The target is a HIT domain-containing protein from the Parcubacteria group.

Target sequence: MKCVFCEKPEIMERAIVKNRLAFAFLTNIPIVSGHTLVSPVRCVKKIDDLTSEEYQAIFDLVNKLKKVYEKLFGAEGFNCAWNEGEVAGQSVPHFHLHLLPRKKGDTGITEYDPRKFLYRPGSRKESTEEELKEIAQNVKNVLVQHTYE

Starting minibinder: ARFGIIFDDGSSKEMDPEELVEFLKENSKSVSEEQIEEFVEELADILDDPDDELFFNAEGLLRLVRSRF

Modelled complex:
Amino acid sequence: MKCVFCEKPEIMERAIVKNRLAFAFLTNIPIVSGHTLVSPVRCVKKIDDLTSEEYQAIFDLVNKLKKVYEKLFGAEGFNCAWNEGEVAGQSVPHFHLHLLPRKKGDTGITEYDPRKFLYRPGSRKESTEEELKEIAQNVKNVLVQHTYE
Amino acid sequence: ARFGIIFDDGSSKEMDPEELVEFLKENSKSVSEEQIEEFVEELADILDDPDDELFFNAEGLLRLVRSRF
Repeated sequence: MKCVFCEKPEIMERAIVKNRLAFAFLTNIPIVSGHTLVSPVRCVKKIDDLTSEEYQAIFDLVNKLKKVYEKLFGAEGFNCAWNEGEVAGQSVPHFHLHLLPRKKGDTGITEYDPRKFLYRPGSRKESTEEELKEIAQNVKNVLVQHTYE
Repeated sequence: ARFGIIFDDGSSKEMDPEELVEFLKENSKSVSEEQIEEFVEELADILDDPDDELFFNAEGLLRLVRSRF
């Protein structure tokens, strides 16, 4: 499977750290300073395609990078996210976890405001309990009908 | 504590903390030796893991040092 992470050697040259199955590099279009991408070495598109070892290798790097950014760069928190599918904003079909180190009062490097990432006060409406119960029951019915062996 | 370093030519070397300080000092002229020693000491403390499978890209590590100070 060919993607820009696999085909462009400069991606690996921008890597800051790797282990056997995963590597981390700074994105060239950061939301905040230190915006890092963590990817498996193997070209796989979705998180459910990772082996258990790859999953662990990715999060080992994430956890170590959090300590580095916290202790050496003063990070006070982190956003971690990934996208799957073009509709969700996955522009490179190679799994990559976004790690955003955050501080009080930080501002984006671009026009994107990272303080509104995933959590925008007053921007969400509460669902009714009836809607939540109906959706939950529908999902539960599907899961009960499909046993995992 | 030893650090795995990979260079642009594909070669690699393991460095102890003293060797890493010397490497960073020679390649980051605007950063003081005391700052580099602090950086390496804290990095070693963070990464003190008996599974020594981590490798740093040399240029990547230099970028981290330069952006720290």

Binding was never measured; every structure and outcome here is a computational prediction.

## Variant 1: Leu43Ser, Asn57Glu

In the starting binder, Leu43 on helix 2 grazed target Val68, and Asn57 on strand 3 rested against target Ala15. Changing them to serine and glutamate was computed to be unfavorable. The variant could not be placed confidently on the target, so no contacts explained the result.

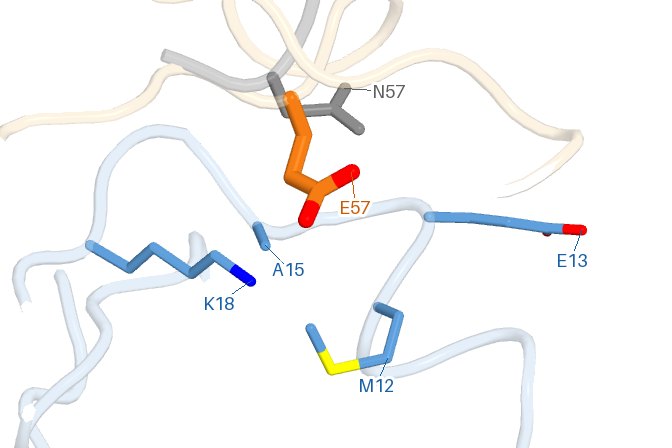
Binder change Asn57Glu, with the old side chain in gray, the new one in orange, and target Met12, Glu13, Ala15 and Lys18 in blue. The close-ups each come from a single predicted structure, whose polar contacts are dashed; some don't hold up in repeat predictions, and the text doesn't count them.

## Variant 2: Ile6Gln, Ile46Glu, Phe55Tyr, Leu64Tyr

Binder Ile6 touched target Lys18, whose backbone paired with binder Phe55. Binder Ile46 lay along the target helix at Lys67, Val68, Lys71 and Leu72, while binder Leu64 met target Ile16 and Phe73.

The variant was predicted to bind worse and had no reliable binding position. Every change added polarity, which may have weakened hydrophobic packing.

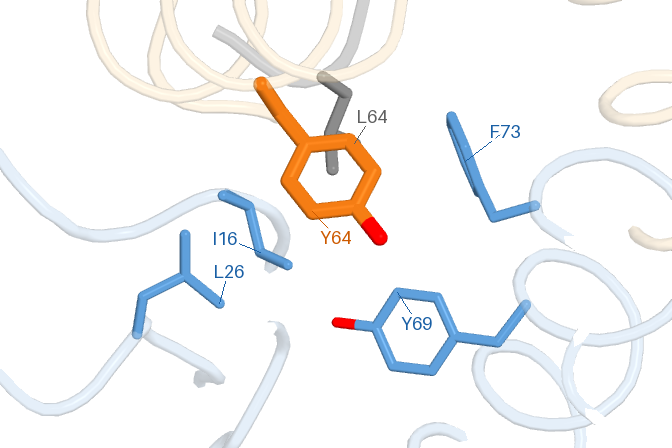
Binder change Leu64Tyr with target Ile16, Leu26, Tyr69 and Phe73.

## Variant 3: Glu42Val, Leu64Phe

Glu42 on binder helix 2 leaned on target Leu72, and Leu64 on helix 3 sat against target Ile16 and Phe73. Replacing them with valine and phenylalanine was predicted to be beneficial, making this the incumbent, the design on which further changes were built.

Val42 touched target Val68, Lys71 and Leu72. Phe64 kept the leucine's partners and also reached target Leu26, Val68 and Tyr69. The ring probably filled more of the space between the target's strands and helix, though either change could have driven the gain.

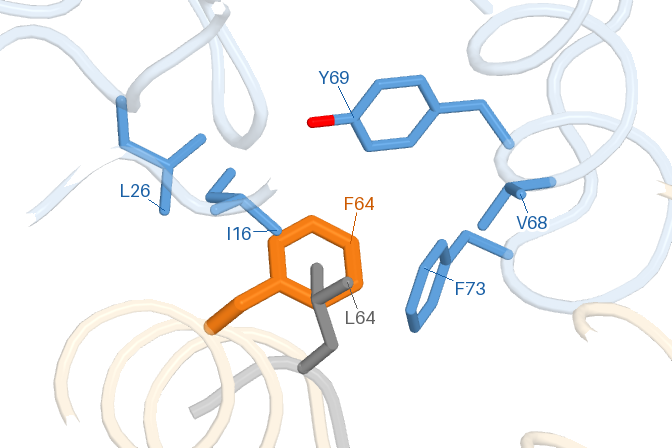
Binder change Leu64Phe among target Ile16, Leu26, Val68, Tyr69 and Phe73.

## Variant 4: Phe39Met, Leu61Tyr

Phe39 on binder helix 2 contacted target Leu72, and Leu61 on helix 3 only brushed target Ile16. Methionine and tyrosine here were computed to be strongly unfavorable, leaving the binder's placement uncertain. Losing a ring at one site and crowding the other were both plausible causes.

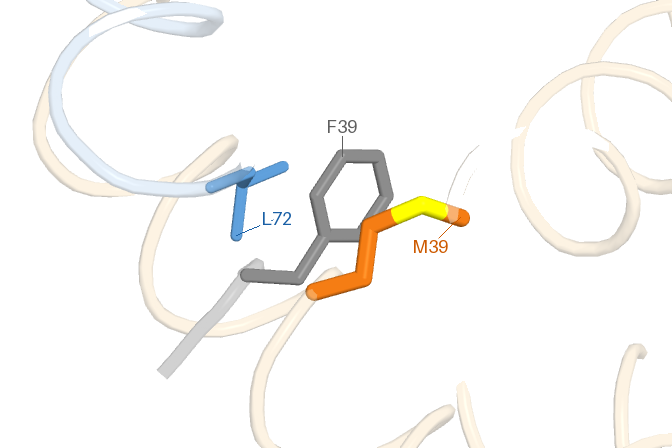
Binder change Phe39Met beside target Leu72.

## Variant 5: Val21Lys, Phe55Glu, Arg68Leu

Val21 on binder helix 1 had no lasting target contact. Binder Phe55 both packed against target Lys18 and paired with its backbone. Arg68 on binder helix 3 hydrogen-bonded to target Ser33 and touched Gly34, Tyr69 and Phe73.

This variant was predicted to bind better, and all three changes were kept. Glu55 preserved the backbone bond, while Leu68 settled against target Tyr69, Leu72 and Phe73. Leucine likely suited that hydrophobic patch, and glutamate the nearby lysine, but their contributions were not separated.

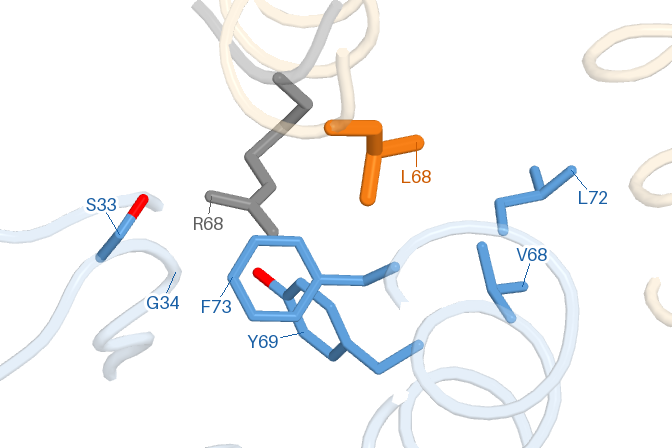
Binder change Arg68Leu with target Ser33, Gly34, Tyr69, Leu72 and Phe73.

## Variant 6: Leu47Phe

In the incumbent, Leu47 in the loop after helix 2 made no consistent contact with the target. Phenylalanine there was computed to be favorable and was carried forward. The ring reached target Val17 and Lys64, suggesting that it spanned a gap between strand and helix that leucine left open.

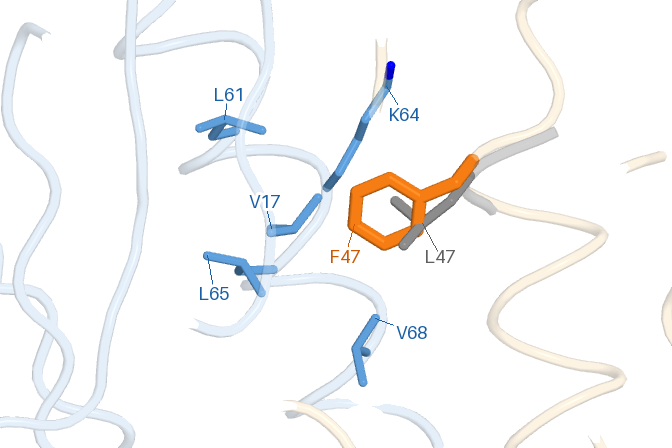
Binder change Leu47Phe with target Val17, Leu61, Lys64, Leu65 and Val68.

## Variant 7: Phe47Tyr, Glu53Asn

Binder Phe47 lay against target Val17 and Lys64, while binder loop residue Glu53 skimmed target Lys18, Asn19 and Arg20. With tyrosine and asparagine, the design was predicted to bind much worse.

Asn53 kept the same light contacts, but Tyr47 had no steady partner. Its hydroxyl may have been costly to bury, although the lost charge at position 53 could also have mattered.

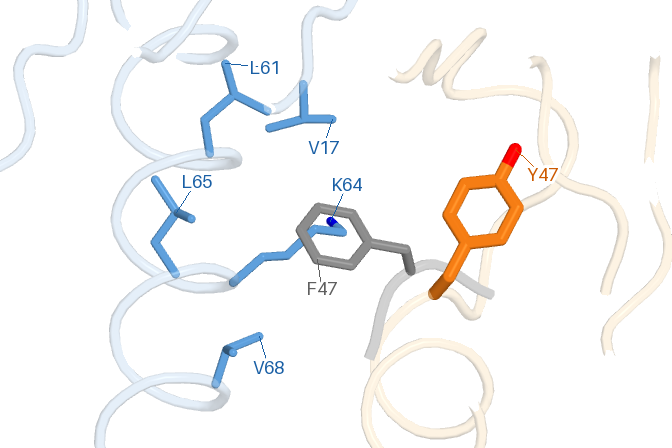
Binder change Phe47Tyr with target Val17, Leu61, Lys64, Leu65 and Val68.

## Variant 8: Phe56Leu

Phe56 on binder strand 3 rested on target Val17. Leucine in its place was predicted to be strongly deleterious. It still touched Val17, but neighboring binder Asn57 lost a backbone hydrogen bond to target Ile16. The larger ring may have helped hold the two strands in position for pairing.

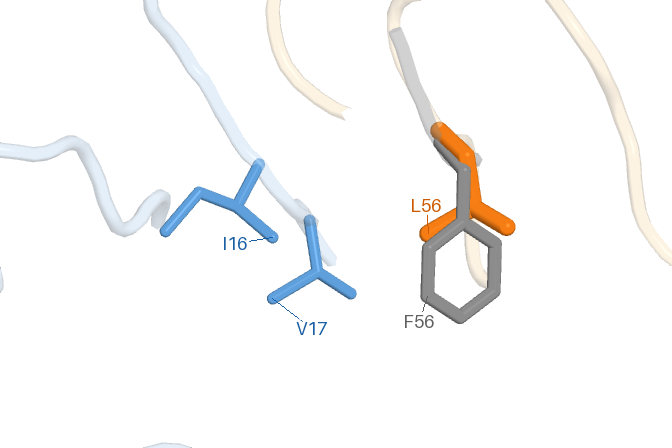
Binder change Phe56Leu beside target Ile16 and Val17.

## Variant 9: Arg63Glu

Arg63 on binder helix 3 hydrogen-bonded to the backbone of target Glu13. Reversing its charge was predicted to be neutral, and the incumbent stayed. Glu63 formed a salt bridge with target Arg14 and touched Leu26, apparently trading one interaction for others of similar worth.

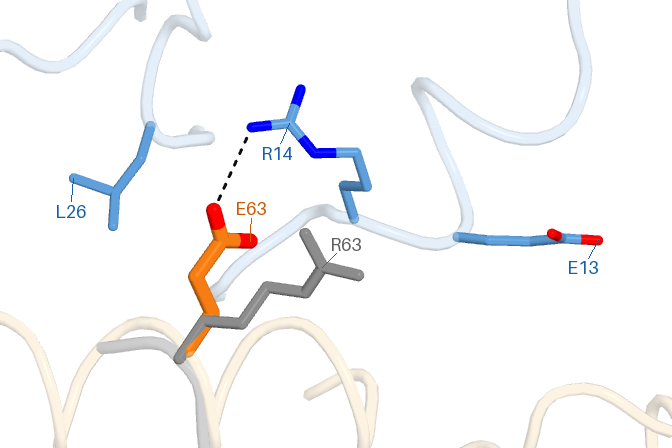
Binder change Arg63Glu with target Glu13, Arg14 and Leu26.

## Variant 10: Phe64Ile, Leu68Met

On binder helix 3, Phe64 contacted target Ile16, Leu65, Val68 and Tyr69, and Leu68 contacted target Tyr69, Leu72 and Phe73. The double change was computed to be highly unfavorable.

Ile64 reached only target Ile16 and Phe73, while Met68 exchanged target Leu72 for Gly34. Both replacements were hydrophobic, so the likely problem was shape.

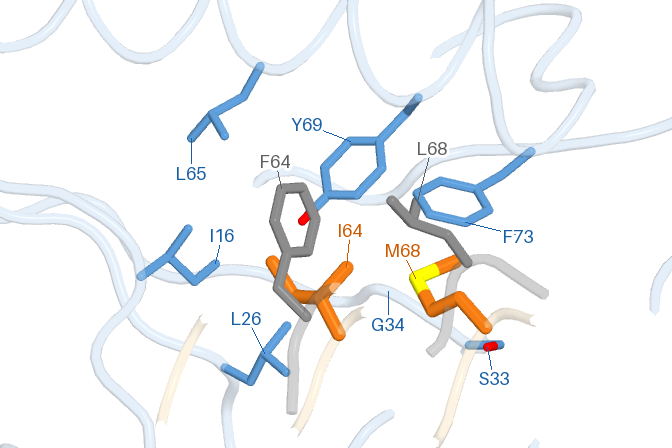
Binder changes Phe64Ile and Leu68Met with target Ile16, Gly34, Leu65, Tyr69 and Phe73.

## Variant 11: Phe47Tyr, Glu55Tyr, Phe56Tyr, Arg63His

Binder Phe47 and Phe56 shared target Val17, with Phe47 also on target Lys64. Binder Glu55 and Arg63 hydrogen-bonded to the target backbone at Lys18 and Glu13, respectively. The variant was predicted to bind far worse.

Tyr55 and Tyr56 kept their predecessors' contacts, but His63 lost the hydrogen bond, and Tyr47 again disengaged. That repetition cast suspicion on the hydroxyl at position 47 without isolating it.

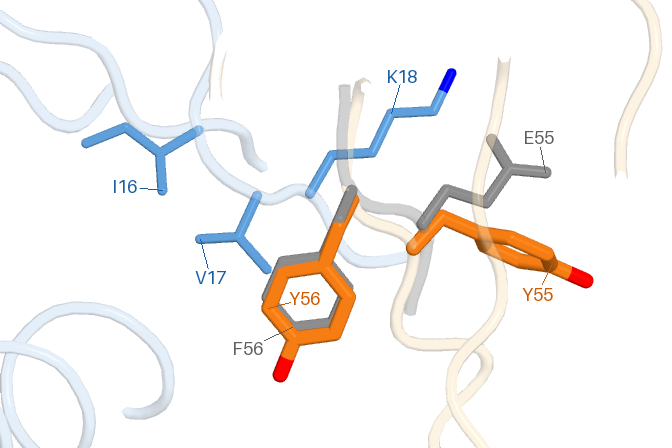
Binder changes Glu55Tyr and Phe56Tyr along target Ile16, Val17 and Lys18.

## Variant 12: Glu53Asp, Leu61Arg, Arg63Lys, Phe69Leu

Binder Glu53 lightly touched target Lys18 through Arg20, and binder Leu61 grazed target Ala15 and Ile16. Binder Arg63 bonded to the backbone of target Glu13, and the terminal Phe69 lay on target Leu72.

Together the changes were predicted to be severely deleterious, and no dependable complex emerged. A charged arginine near hydrophobic target residues was one possible cause, with no contacts to confirm it.

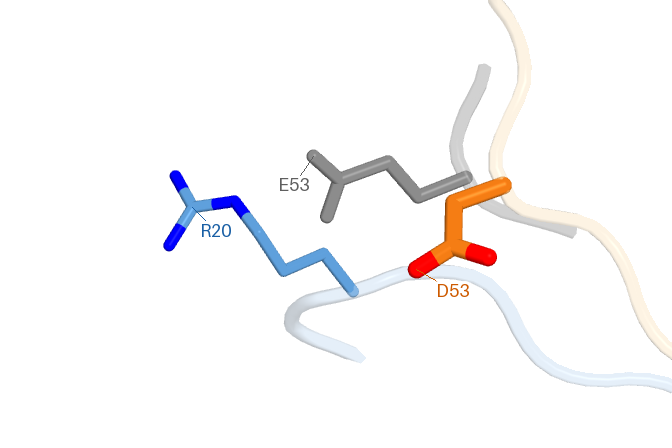
Binder change Glu53Asp with target Arg20.

## Variant 13: Leu68Tyr

Binder Leu68 occupied the patch formed by target Tyr69, Leu72 and Phe73. Tyrosine was computed to be very unfavorable there.

It kept target Phe73 but left Tyr69 and Leu72 for Ser33 and Gly34, hydrogen-bonding to the glycine's backbone. Binder Phe64 also lost target Leu65. The bulky polar ring seemed to disturb more packing than its new bond could repay.

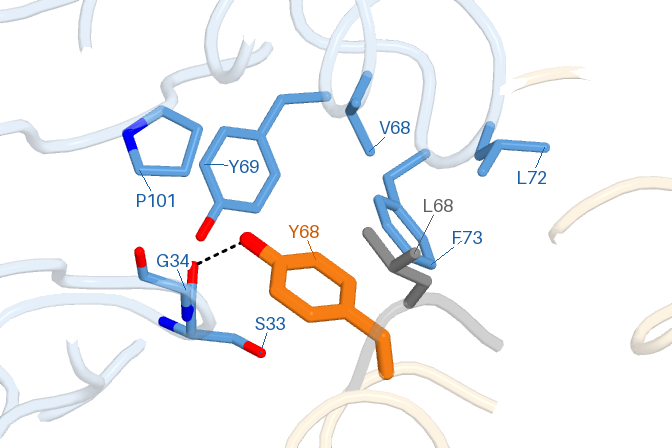
Binder change Leu68Tyr with target Ser33, Gly34, Tyr69, Leu72 and Phe73.

## Variant 14: Glu41Asp

Glu41 on binder helix 2 had no regular partner on the target. Shortening it to aspartate was predicted to be neutral, and the change was not kept. Asp41 also stayed clear of the target and carried the same charge, which probably explained the indifference.

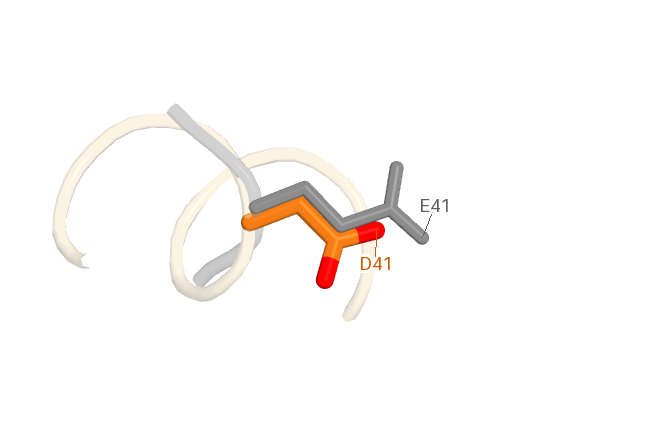
Binder change Glu41Asp, with no target residue near enough to draw.

## Variant 15: Ile46Lys, Asp49Ser, Asn57Asp, Glu59Ser

Binder Ile46 nestled among target Lys64, Lys67, Val68 and Lys71. Binder Asn57 touched target Ala15 and bonded to the backbones of Met12 and Ile16. Binder Asp49 and Glu59 merely brushed target Lys64 and Glu13, respectively.

This combination was predicted to bind much worse. Lys46 retained only target Lys67, and Asp57 lost the bond to target Met12. Repulsion from the target's lysines may have contributed, as may the inability of aspartate's side chain to donate a hydrogen bond.

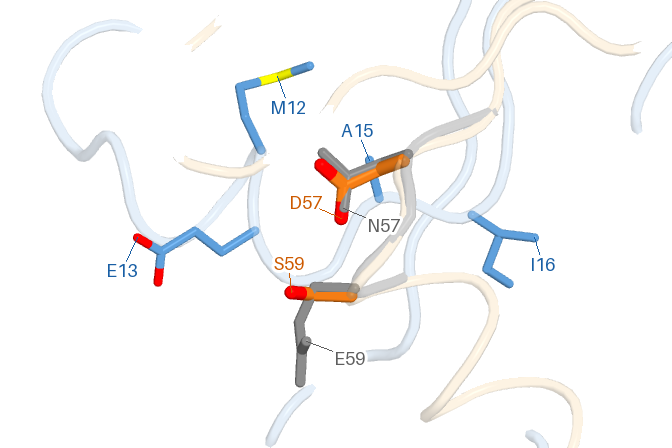
Binder changes Asn57Asp and Glu59Ser with target Met12, Glu13, Ala15 and Ile16.

## Variant 16: Arg2Tyr, Leu54Ile, Asn57Phe, Arg63Glu

In the binder's loops, Arg2 had no stable target contact and Leu54 touched target Asn19. Binder Asn57 engaged target Met12, Ala15 and Ile16, and binder Arg63 bonded to target Glu13. The four changes were computed to be favorable and gave a new incumbent.

Phe57 kept the backbone bond to target Ile16 and spread across Met12 and Ala15 through Lys18. Glu63 touched target Leu26, and binder Glu53 gained a salt bridge with target Arg20. Ile54 made only glancing contacts, and Tyr2 none that lasted. The broad packing of Phe57 was a plausible source of the gain, especially as Arg63Glu alone had been neutral, but it was never tested separately.

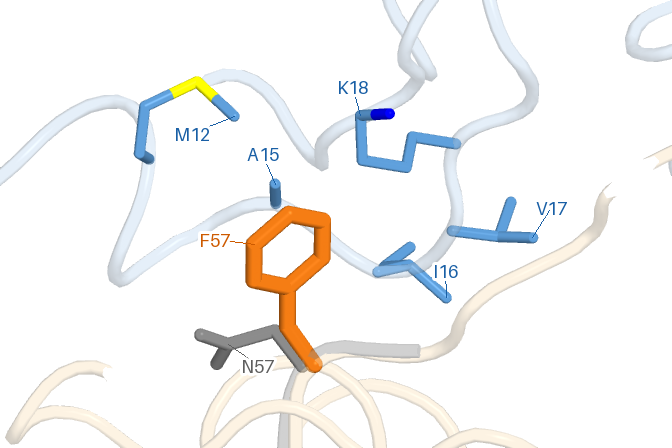
Binder change Asn57Phe with target Met12, Ala15, Ile16, Val17 and Lys18.

## Variant 17: Asp45Glu

Asp45 on binder helix 2 just reached target Lys71. Lengthening it to glutamate left predicted binding about the same, so the incumbent remained. The contact stayed marginal, suggesting that extra reach offered little at this edge.

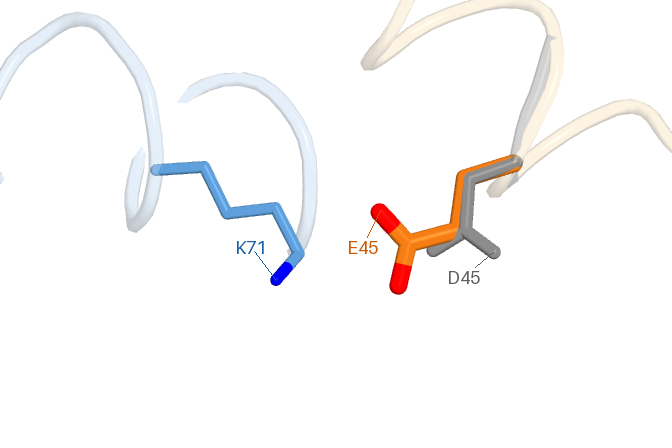
Binder change Asp45Glu near target Lys71.

## Variant 18: Glu53Asp, Phe57Gln, Phe64Leu, Phe69Leu

Binder Glu53 paired with target Arg20. Among the binder's rings, Phe57 covered target Met12 and Ala15 through Lys18, Phe64 met target Ile16, Leu65, Val68 and Tyr69, and Phe69 touched target Leu72. Shrinking all four side chains was predicted to be strongly deleterious.

Asp53 lost the salt bridge. Gln57 kept only target Ala15 and the backbone bond to Ile16, Leu64 lost target Leu65 and Val68, and Leu69 scarcely reached target Leu72. The penalty probably reflected thinner contact at several sites.

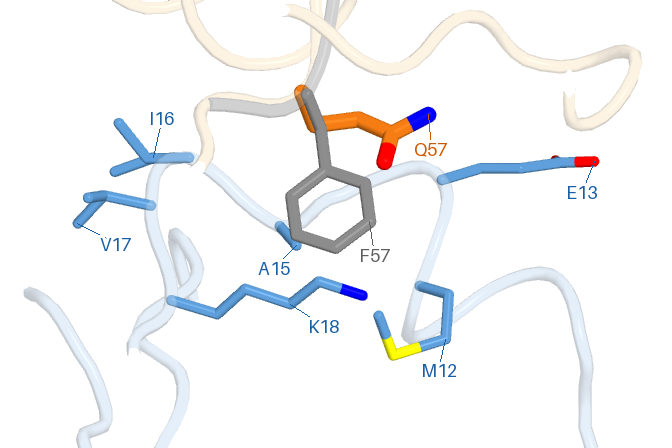
Binder change Phe57Gln with target Met12, Ala15, Ile16, Val17 and Lys18.

## The resulting design

Variant 16 was the best overall, with a confidently modelled interface, and was predicted to bind far better than the start. It carried Arg2Tyr, Val21Lys, Glu42Val, Leu47Phe, Leu54Ile, Phe55Glu, Asn57Phe, Arg63Glu, Leu64Phe and Arg68Leu.

Final sequence: AYFGIIFDDGSSKEMDPEELKEFLKENSKSVSEEQIEEFVEVLADIFDDPDDEIEFFAEGLLEFVRSLF

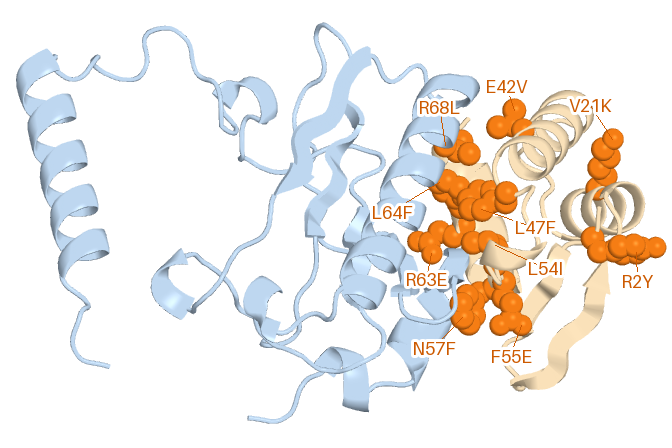
The final complex, with the target in pale blue, the binder in pale orange and side chains that differ from the start as orange spheres.

## What this target wants

The predictions favored a binder that paired with the target's strand and packed hydrophobic side chains against both that strand and the helix spanning Lys64 to Phe73. Binder positions 55 and 57 supplied the backbone bonds, to target Lys18 and Ile16.

Phenylalanine was favored over leucine at binder positions 47 and 56, each shown by a single change. Support for phenylalanine at 57 and 64 came from combined changes. Along the target helix, the best design used aliphatic Val42, Ile46 and Leu68, with binder Phe39 and Phe69 against target Leu72. Acidic binder residues Asp52, Glu53 and Glu55 added salt bridges to target Lys64, Arg20 and Lys18, respectively. Binder positions 41 and 45 tolerated either acid, and 63 tolerated a charge reversal.

In the binder, the predictions argued most directly against leucine at 56 and tyrosine at 68. Tyrosine at 47, lysine or glutamate at 46, and smaller replacements for Phe64 also looked best avoided, though each came with other changes. At the hydrophobic sites, a close nonpolar fit appeared to be worth more than an added polar group.